Reading a nanobody interface on a GntR-family regulator, one mutation at a time

The target is YhcF, a DNA-binding transcriptional regulator of the GntR family from Cellulomonas sp. SLBN-39; the chain shown may be one domain of it. The binder is a nanobody. Every structure and every verdict here is a model's prediction, not a laboratory measurement. Numbering runs sequentially along each chain as shown.

Target sequence: MPVYEQIRGQVAGLVQIGVLRGGERLPSVRALASDLGVAVNTVARAYQELQAGGYVVTSRRGGTQVVGSPPTHDLGPVREAAAVLARRARDLGVDADSVHAFVAEAIRLEEAADGS
Starting design: EVQLQASGGGFVQPGGSLRLSCAASGSTSLQIAIGWFRQAPGKEREFVSAILRFSGRKSYYADSVKGRFTISRDNSKNTVYLQMNSLRAEDTATYYCAPSRSLFGNGGYDYWGQGTQVTVSS

Here is the predicted structure of the unmutated complex.
Amino acid sequence: MPVYEQIRGQVAGLVQIGVLRGGERLPSVRALASDLGVAVNTVARAYQELQAGGYVVTSRRGGTQVVGSPPTHDLGPVREAAAVLARRARDLGVDADSVHAFVAEAIRLEEAADGS
Amino acid sequence: EVQLQASGGGFVQPGGSLRLSCAASGSTSLQIAIGWFRQAPGKEREFVSAILRFSGRKSYYADSVKGRFTISRDNSKNTVYLQMNSLRAEDTATYYCAPSRSLFGNGGYDYWGQGTQVTVSS
Repeated sequence: MPVYEQIRGQVAGLVQIGVLRGGERLPSVRALASDLGVAVNTVARAYQELQAGGYVVTSRRGGTQVVGSPPTHDLGPVREAAAVLARRARDLGVDADSVHAFVAEAIRLEEAADGS
Repeated sequence: EVQLQASGGGFVQPGGSLRLSCAASGSTSLQIAIGWFRQAPGKEREFVSAILRFSGRKSYYADSVKGRFTISRDNSKNTVYLQMNSLRAEDTATYYCAPSRSLFGNGGYDYWGQGTQVTVSS
């Protein structure tokens, strides 16, 4: 699991259980990177993914703040699995249409196994 | 990877106090928080308290324990403590400490380890 995803997942979880509440400010990217002993760009990526996932917003004046109504489901693990798939497809020369077909079939198989 | 061990539980009368310890071994470098949860028989596991690694080491408490419980961290011993005062029968539970990676409700990696039993009875 990439370091940025480990950071993202922990912050998302703290938001979801109510430890970090709406309007609360996160530390600066540099402060958190220093506290964790990781590269600044690693924390910056985690914050970008938190914003993309709907957990935080960033402003030029206010830094990064937790949103008032965060998502009820954390999609980060699904997005990370998709990134792994895309990298493997690129490495093997699999085109996008074939990747989409593989995913569609995998979804059909999961629905059949669940009996939904 | 971090390994956490909870200890310090026991039997106590209402109004009494206990101090729980959560000793960490392995790397804690990527853990943003360490927290305490508890589970009584027949109930779901509930959040008790967490301490953040952020500058200032902000601490959080469930409403049910605010003013009675205090979480703290001793960096020299790599240990988190939960001081529990004014204990009540409703505080009876197994108490677990967990790193923030395990605090997520939707299926982060699960390692809670063994808990420590706290029993408050007259």

The starting design sits on a largely greasy patch of target helices and loops. From CDR1, Leu30 covers the target's Val3, Ile32 lies against Ile7, Gln10 and Leu36, and Ala33 meets Leu14. The backbones of Leu30 and Ile32 both hydrogen-bond to Gln10. From CDR2, Arg53 reaches the backbone of the target's Asp35, Phe54 covers Pro27 and Leu32, and Lys58 pairs with Glu24. From CDR3, Ser100, Arg101 and Phe104 gather around Gln10. This design is the first incumbent.

1. Problem: The variant carries leucine 30 to valine in CDR1 and serine 55 to lysine in CDR2. Leu30 covers the target's Val3; the backbone of Ser55 hydrogen-bonds to Asp35. How does the pair fare?
Solution: It is a poorer predicted binder, so the incumbent stays. Val30 still covers Val3 and adds Leu36, but Lys55 hardly contacts Asp35. The lost hydrogen bond may be part of the cost, though the mutations are not separated.

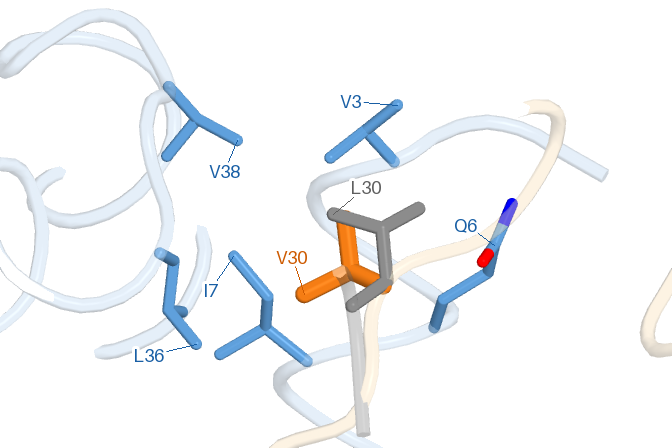
Leucine 30 to valine near the target's Val3, Ile7 and Leu36, with the old side chain gray, the new one orange and target residues blue. Dashes in these pictures mark polar contacts in a single prediction; only those that persist from model to model count as bonds in the text.

2. Problem: Now isoleucine 32 to leucine (CDR1), arginine 53 to glycine (CDR2) and phenylalanine 104 to proline (CDR3) arrive together. Ile32 touches the target's Ile7, Gln10 and Leu36, Arg53 holds the Asp35 backbone, and Phe104 lies on Gln10 and Gly13. What does the swap cost or earn?
Solution: The trio is predicted to be tolerated, with no real change, and the incumbent stays. Leu32 keeps all of isoleucine's contacts, as its similar size and greasiness would suggest. Gly53 and Pro104 lose theirs, while neighboring residues pick up Ile7, Ile17 and Val19.

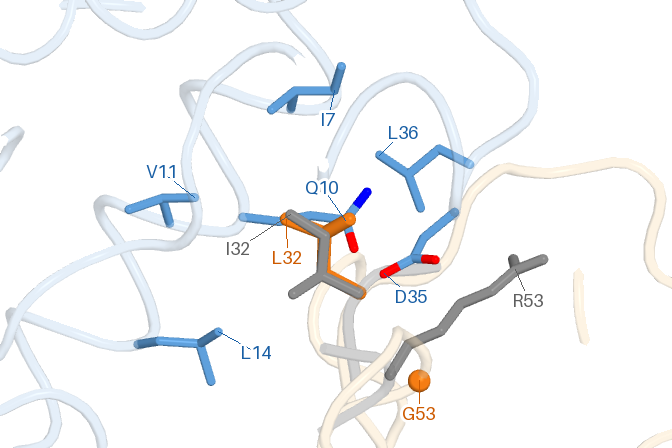
Isoleucine 32 to leucine and arginine 53 to glycine, beside the target's Ile7, Gln10, Asp35 and Leu36.

3. Problem: Leucine 30 to methionine, leucine 52 to lysine (CDR2) and asparagine 106 to phenylalanine (CDR3) are combined. Leu30 covers the target's Val3, Leu52 lightly brushes Leu14, Val19 and Leu20, and Asn106 has no steady contact. Does the interface hold?
Solution: The combination is computed to be highly unfavorable; the incumbent stays. The model finds no trustworthy pose, so new contacts cannot be read. Placing lysine's charge near three greasy residues is one plausible problem.

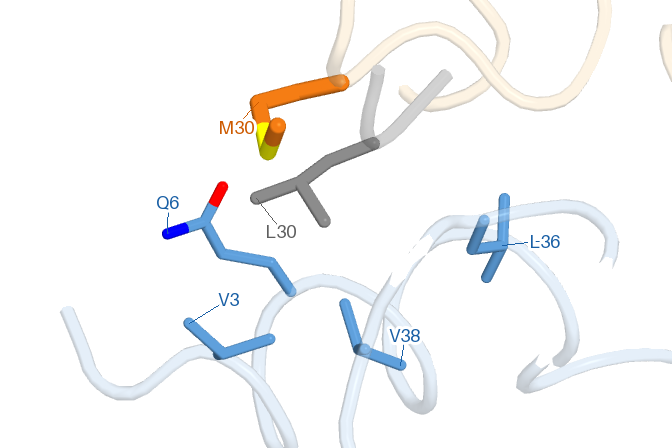
Leucine 30 to methionine, laid onto the earlier pose near the target's Val3, Gln6 and Leu36.

4. Problem: This variant has leucine 52 to glycine and serine 100 to valine (CDR3). Leu52 makes only light contacts; Ser100 hydrogen-bonds to the target's Gln10. Is a greasier residue 100 an improvement?
Solution: The pair is disfavored by the calculation, and the incumbent is retained. The binder shifts: Val100 moves onto Gly13 and Leu14, Arg53 gains a salt bridge with Asp35, and Tyr60 loses its hydrogen bond to Glu24. Valine's side chain cannot replace serine's hydrogen bond, which may contribute.

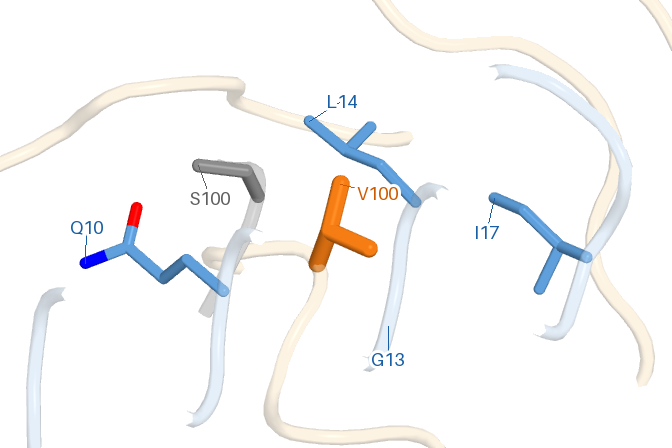
Serine 100 to valine, near the target's Gln10, Gly13 and Leu14.

5. Problem: Isoleucine 32 to asparagine is joined by arginine 53 to histidine. The first residue lies among the target's Ile7, Gln10 and Leu36; the second bonds to the Asp35 backbone and touches Leu36. Can more polar or smaller groups serve here?
Solution: A large predicted loss follows, and the incumbent stands. No dependable pose emerges. Asparagine's polarity probably suits Ile7 and Leu36 badly, but histidine's share is unknown.

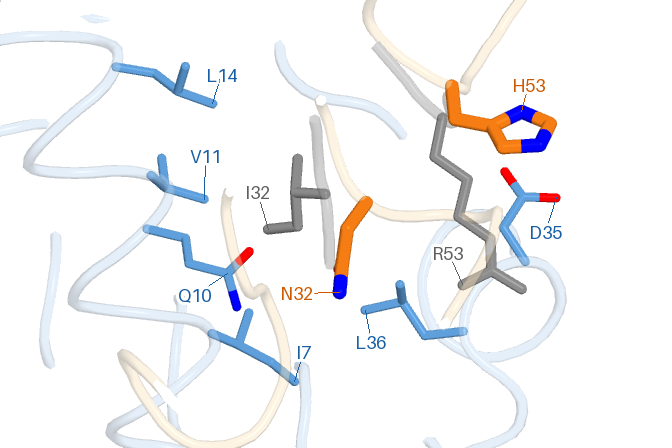
Isoleucine 32 to asparagine and arginine 53 to histidine, laid onto the earlier pose near the target's Ile7, Gln10, Asp35 and Leu36.

6. Problem: Three sites change: leucine 30 to glycine, lysine 58 to tyrosine (CDR2) and serine 100 to arginine. In the incumbent they cover the target's Val3, pair with Glu24 and hydrogen-bond to Gln10, respectively. What becomes of the complex?
Solution: This variant is predicted to be severely damaging, leaving the incumbent in place. The pose is unreliable. Glycine has no side chain to cover Val3 and tyrosine no charge to pair with Glu24, so either could hurt.

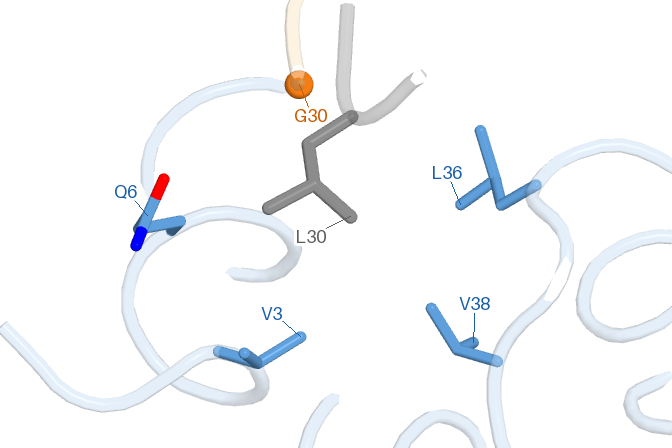
Leucine 30 to glycine, laid onto the earlier pose beside the target's Val3, Gln6 and Leu36.

7. Problem: Isoleucine 32 to lysine, phenylalanine 54 to leucine (CDR2) and arginine 101 to leucine (CDR3) come next. Ile32 meets the target's Ile7, Gln10 and Leu36, Phe54 covers Pro27 and Leu32, and Arg101 rests on Gln10. Which way does the balance tip?
Solution: Far toward loss: the calculation strongly disfavors the trio, and the incumbent remains. With no confident placement, the culprit is unproven. Lysine's charge beside Ile7 and Leu36 is a reasonable suspect.

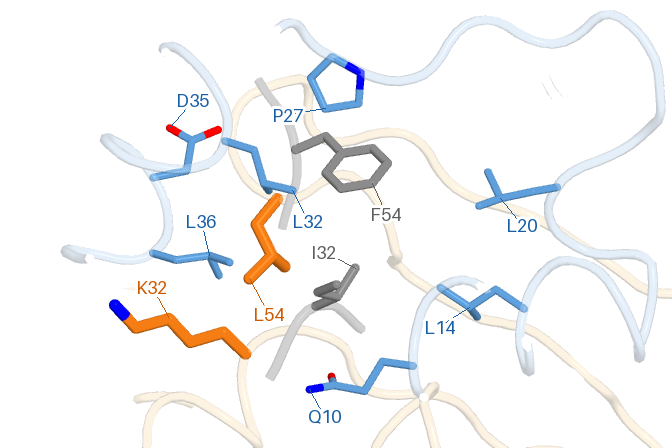
Isoleucine 32 to lysine and phenylalanine 54 to leucine, laid onto the earlier pose near the target's Gln10, Pro27, Leu32 and Leu36.

8. Problem: Two CDR1 neighbors change, isoleucine 32 to arginine and alanine 33 to isoleucine. Ile32 sits by the target's Ile7, Gln10 and Leu36, while small Ala33 touches Leu14. Can this part of the interface absorb both?
Solution: Apparently not; the pair is computed to be very unfavorable, and the incumbent persists. Again the pose cannot be trusted. Arginine brings charge to a mostly greasy site and isoleucine adds bulk, and the two effects cannot be separated.

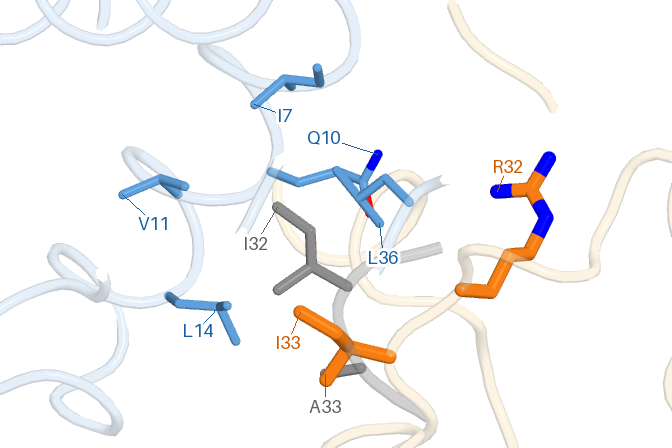
Isoleucine 32 to arginine and alanine 33 to isoleucine, laid onto the earlier pose near the target's Ile7, Gln10, Leu14 and Leu36.

9. Problem: Isoleucine 32 to leucine returns, with phenylalanine 54 to leucine and phenylalanine 104 to tryptophan. Phe54 covers the target's Pro27 and Leu32; Phe104 lies on Gln10 and Gly13. Does the set matter?
Solution: Hardly. It is predicted to be tolerated at about the same level, so the incumbent stays. Leu32 keeps Gln10 and Leu36 and trades Ile7 for Val11, Leu54 holds Pro27 and Leu32, and Trp104 only grazes Asp74. Keeping greasy residues at 32 and 54 probably helps.

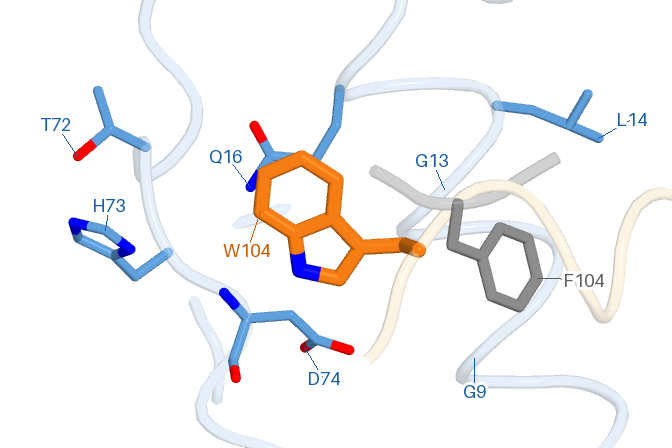
Phenylalanine 104 to tryptophan, near the target's Gly13, Gln16 and Asp74.

10. Problem: Serine 29 to glycine and leucine 30 to arginine alter CDR1, while serine 100 to arginine alters CDR3. Ser29 barely meets the target's Leu36, Leu30 covers Val3, and Ser100 bonds to Gln10. What do two new arginines do?
Solution: The variant is a far poorer predicted binder; the incumbent is kept. Its pose is not credible. Arginine's charge fits poorly against Val3, but that is only one of three possible causes.

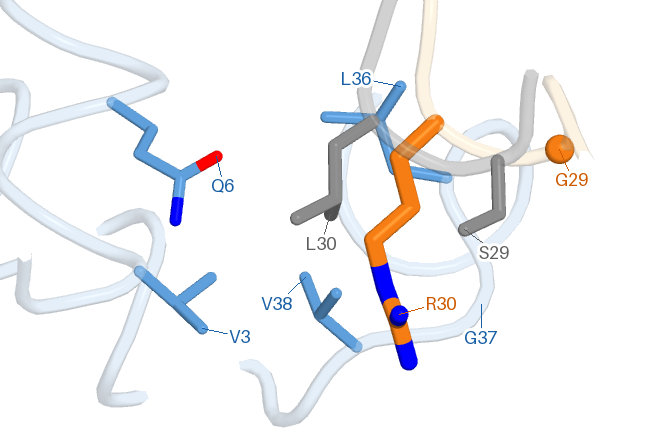
Leucine 30 to arginine and serine 29 to glycine, laid onto the earlier pose near the target's Val3, Gln6 and Leu36.

11. Problem: Leucine 30 to proline, leucine 52 to arginine and phenylalanine 54 to tyrosine are tried together. Leu30 covers the target's Val3 and its backbone bonds to Gln10, Leu52 makes light greasy contacts, and Phe54 covers Pro27 and Leu32. Will the loops keep their grip?
Solution: A heavy loss is predicted, and the incumbent goes on unchanged. No pose is clear enough to interpret. Arginine's charge near Leu14 and Leu20 may hurt, though proline or tyrosine could equally be involved.

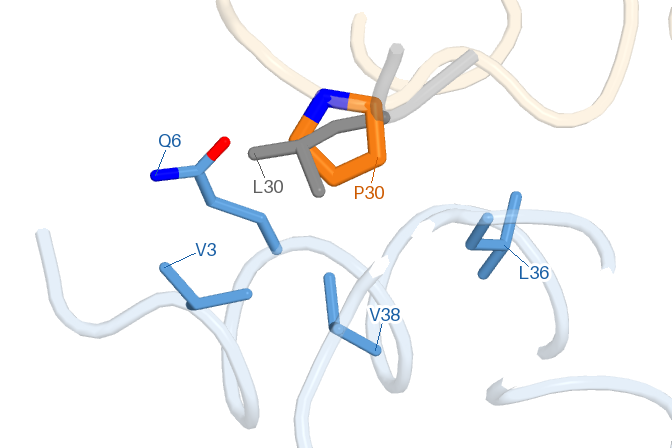
Leucine 30 to proline, near the target's Val3, Gln6 and Leu36.

12. Problem: Serine 29 to glycine and serine 100 to arginine are now tested with Leu30 left intact. Ser29 barely touches the target's Leu36; Ser100 hydrogen-bonds to Gln10. Is leucine 30 enough to rescue the pair?
Solution: No, the pair is still computed to be strongly unfavorable, and the incumbent stays. Gly29 keeps its faint contact, but Arg100 finds no steady partner. The larger, charged side chain seems unable to replace serine's bond to Gln10, even though Lys66 no longer sits near the like-charged Arg21.

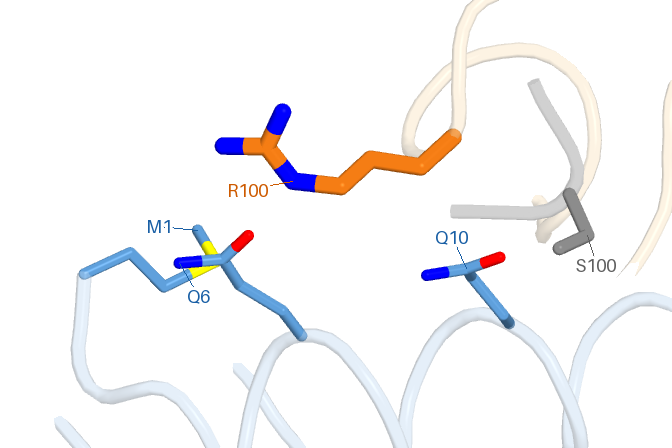
Serine 100 to arginine, with the old binder laid onto the new pose near the target's Met1, Gln6 and Gln10.

13. Problem: Glutamine 31 to isoleucine (CDR1) and leucine 103 to tyrosine (CDR3) form the next variant. Gln31 grazes the target's Gln10 and Leu36; Leu103 grazes Leu14 and Ile17. Do these edge positions matter?
Solution: Together they are predicted to be advantageous, and both mutations carry forward in a new incumbent. Tyr103 now rests on Ile17, Ser55 adds a side-chain bond to Asp35, and Ser100 reaches Leu14. Ile31 still only grazes its neighbors. Tyrosine's larger surface may help, but the credit is shared.

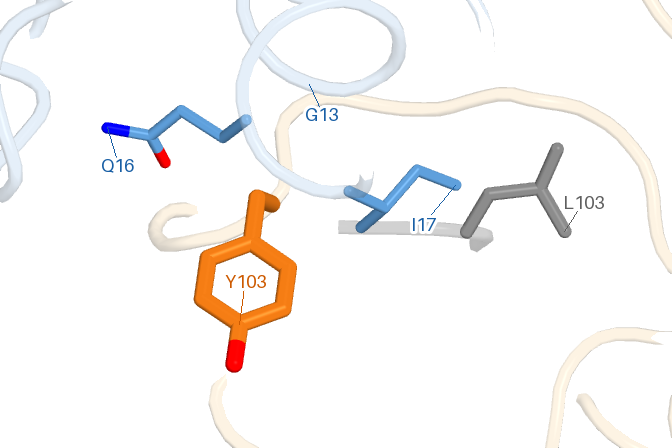
Leucine 103 to tyrosine, with the old binder laid onto the new pose near the target's Gly13, Gln16 and Ile17.

14. Problem: On the new incumbent, serine 100 to arginine, tyrosine 103 to valine and phenylalanine 104 to leucine rework CDR3. Ser100 bonds to the target's Gln10 and touches Leu14, Tyr103 covers Ile17, and Phe104 lies on Asp74. Can the loop be rebuilt this way?
Solution: The calculation says it is badly damaging, and the incumbent holds. The pose is too uncertain to show new contacts. Arginine 100 is a likely contributor, since it also accompanied a large loss with only serine 29 changed.

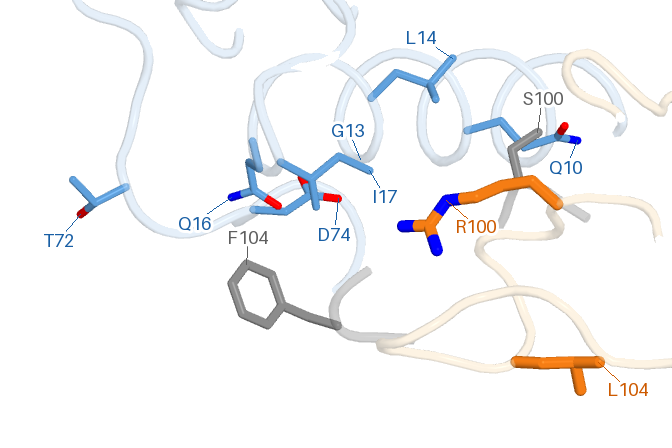
Serine 100 to arginine and phenylalanine 104 to leucine, near the target's Gln10, Leu14, Ile17 and Asp74.

15. Problem: Isoleucine 31 to valine, serine 55 to leucine and serine 100 to aspartate are combined. Ile31 grazes the target's Gln10 and Leu36, Ser55 bonds to Asp35 through backbone and side chain, and Ser100 bonds to Gln10. What follows?
Solution: A large predicted loss; the incumbent stays. Val31 behaves like isoleucine, but Leu55 only brushes Pro27, and Asp100 touches Gln10 and Gly13 without the hydrogen bond. Phe54 also leaves Leu20 and Leu26. Lost polar contacts are the likeliest explanation.

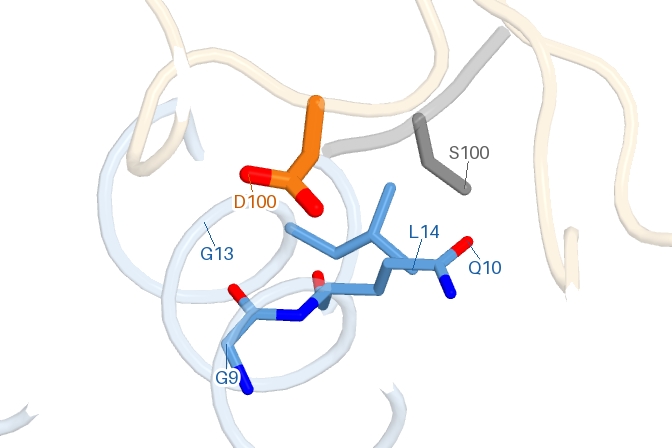
Serine 100 to aspartate, near the target's Gln10, Gly13 and Leu14.

16. Problem: Phenylalanine 54 to tyrosine joins arginine 101 to serine. Phe54 now covers the target's Leu20, Leu26, Pro27 and Leu32, while Arg101 only skims Gly9 and Gln10. Is an added hydroxyl welcome?
Solution: The pair is a poorer predicted binder, and the incumbent remains. Tyr54 keeps Pro27 and Leu32 and gains Asp35, but drops Leu20 and Leu26; Ser101 settles on Gln10. Tyrosine's polar hydroxyl may suit the greasy cluster less well.

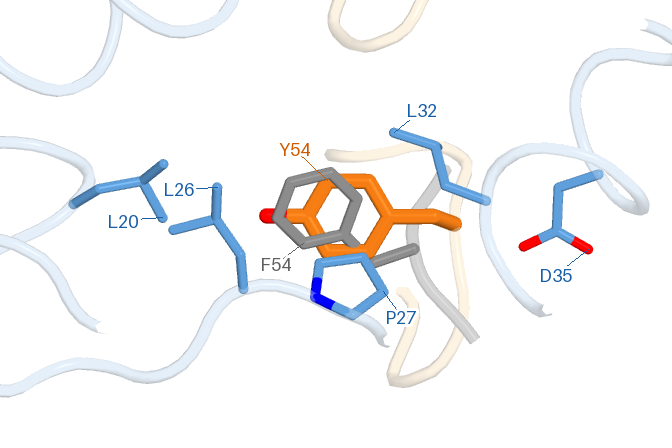
Phenylalanine 54 to tyrosine, near the target's Leu20, Leu26, Pro27 and Leu32.

17. Problem: CDR2 takes alanine 50 to glycine, leucine 52 to arginine and phenylalanine 54 to valine. Ala50 has no steady contact, Leu52 lies on the target's Leu20, and Phe54 covers Leu20, Leu26, Pro27 and Leu32. How much can this loop give up?
Solution: Not this much, by the model's account: the trio is strongly disfavored, and the incumbent stays. The pose is unreliable. Valine is smaller than phenylalanine and arginine is charged, so greasy coverage probably suffers.

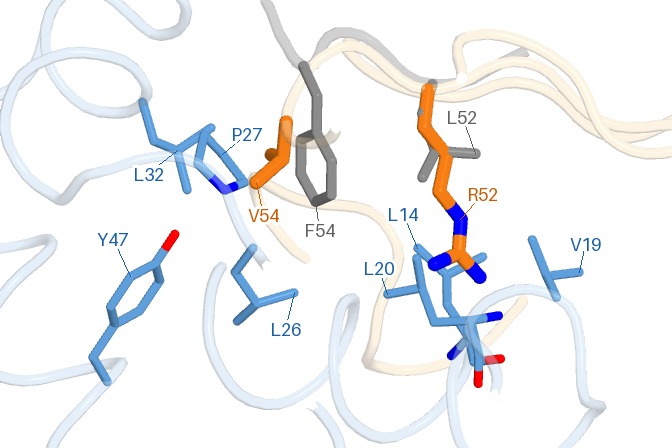
Phenylalanine 54 to valine and leucine 52 to arginine, laid onto the earlier pose near the target's Leu20, Leu26, Pro27 and Leu32.

18. Problem: Leucine 30 to phenylalanine and alanine 50 to leucine both add bulk. Leu30 covers the target's Val3, and Ala50 touches nothing steadily. Does filling more space pay?
Solution: The result is predicted to be very damaging, and the incumbent stays. Phe30 keeps Val3 and adds Gln6, and Leu50 reaches Leu14. Yet Phe47 loses Val19, Phe54 loses Leu26, and Lys58 loses its salt bridge with Glu24. The extra bulk may disturb these better-placed neighbors.

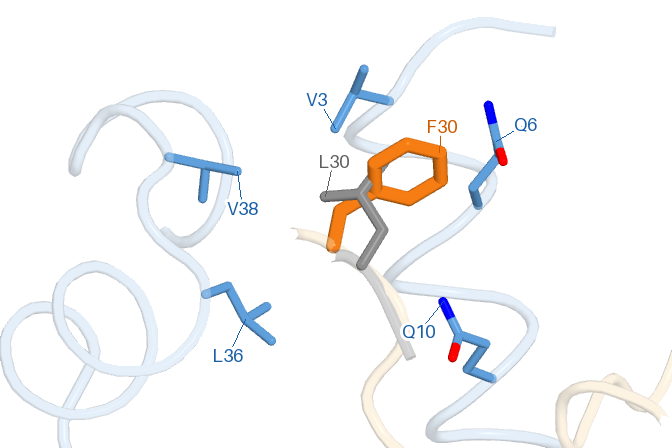
Leucine 30 to phenylalanine, near the target's Val3, Gln6 and Leu36.

19. Problem: Serine 55 to tyrosine, arginine 101 to threonine and tyrosine 103 to leucine are combined, the last restoring the starting residue. Ser55 bonds to the target's Asp35, Arg101 skims Gln10, and Tyr103 covers Ile17. Gain or loss?
Solution: The trio is computed to be favorable, and all three mutations carry forward. Tyr55 covers Pro27 and its side chain bonds to the Leu26 backbone, while Gly56's backbone bonds to Asp35. Thr101 rests on Gln10, and Leu103 meets Leu14 and Ile17. Tyrosine's mix of aromatic ring and hydroxyl plausibly suits site 55, but no mutation is isolated.

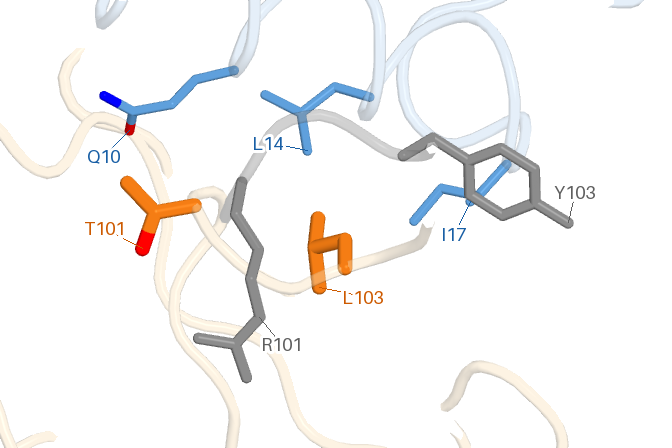
Tyrosine 103 to leucine and arginine 101 to threonine, with the old binder laid onto the new pose near the target's Gln10, Leu14 and Ile17.

This last variant is the overall best, a far better predicted binder than the starting design. It differs from the start at three positions: Ile31, Tyr55 and Thr101.

Final design: EVQLQASGGGFVQPGGSLRLSCAASGSTSLIIAIGWFRQAPGKEREFVSAILRFYGRKSYYADSVKGRFTISRDNSKNTVYLQMNSLRAEDTATYYCAPSTSLFGNGGYDYWGQGTQVTVSS

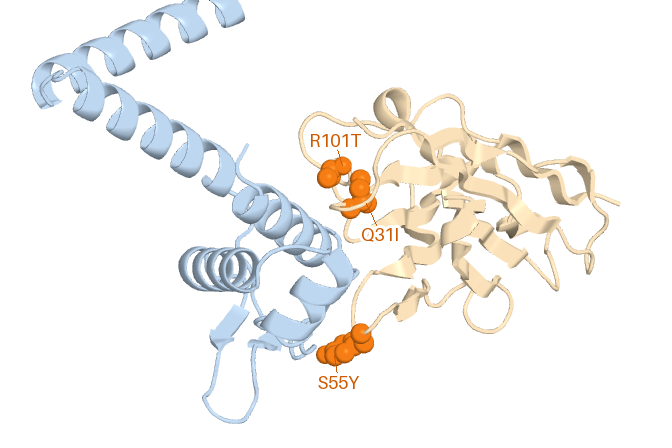
The whole final complex, with the target pale blue, the binder pale orange and the side chains that differ from the start shown as orange spheres.

What does this target want from a binder? The predictions favor a greasy core edged with well-placed polar contacts. At 32, isoleucine or leucine suits the target's Ile7, Gln10 and Leu36; asparagine, lysine and arginine all came with large losses. At 30, leucine over Val3 was never bettered, though every replacement had company. At 54, phenylalanine is the safest choice: leucine was tolerated in one combination, while tyrosine and valine appeared only in losing ones. At 52, leucine is preferable to glycine, lysine or arginine, again with doubt about each one's share.

The polar edge matters too. Keep a small hydrogen-bonding serine at 100 for Gln10, and above all avoid arginine there. Keep lysine 58 for its opposite charge to Glu24. At 55, tyrosine looks promising beside Leu26 and Pro27, whereas lysine and leucine came with losses. At 101, threonine resting on Gln10 belongs to the best combination, and at 103 both leucine and tyrosine can cover Ile17. Avoid charge in the greasy core, and be wary of added bulk near Ala33 and Ala50. Where mutations traveled together, treat these as leads to test singly.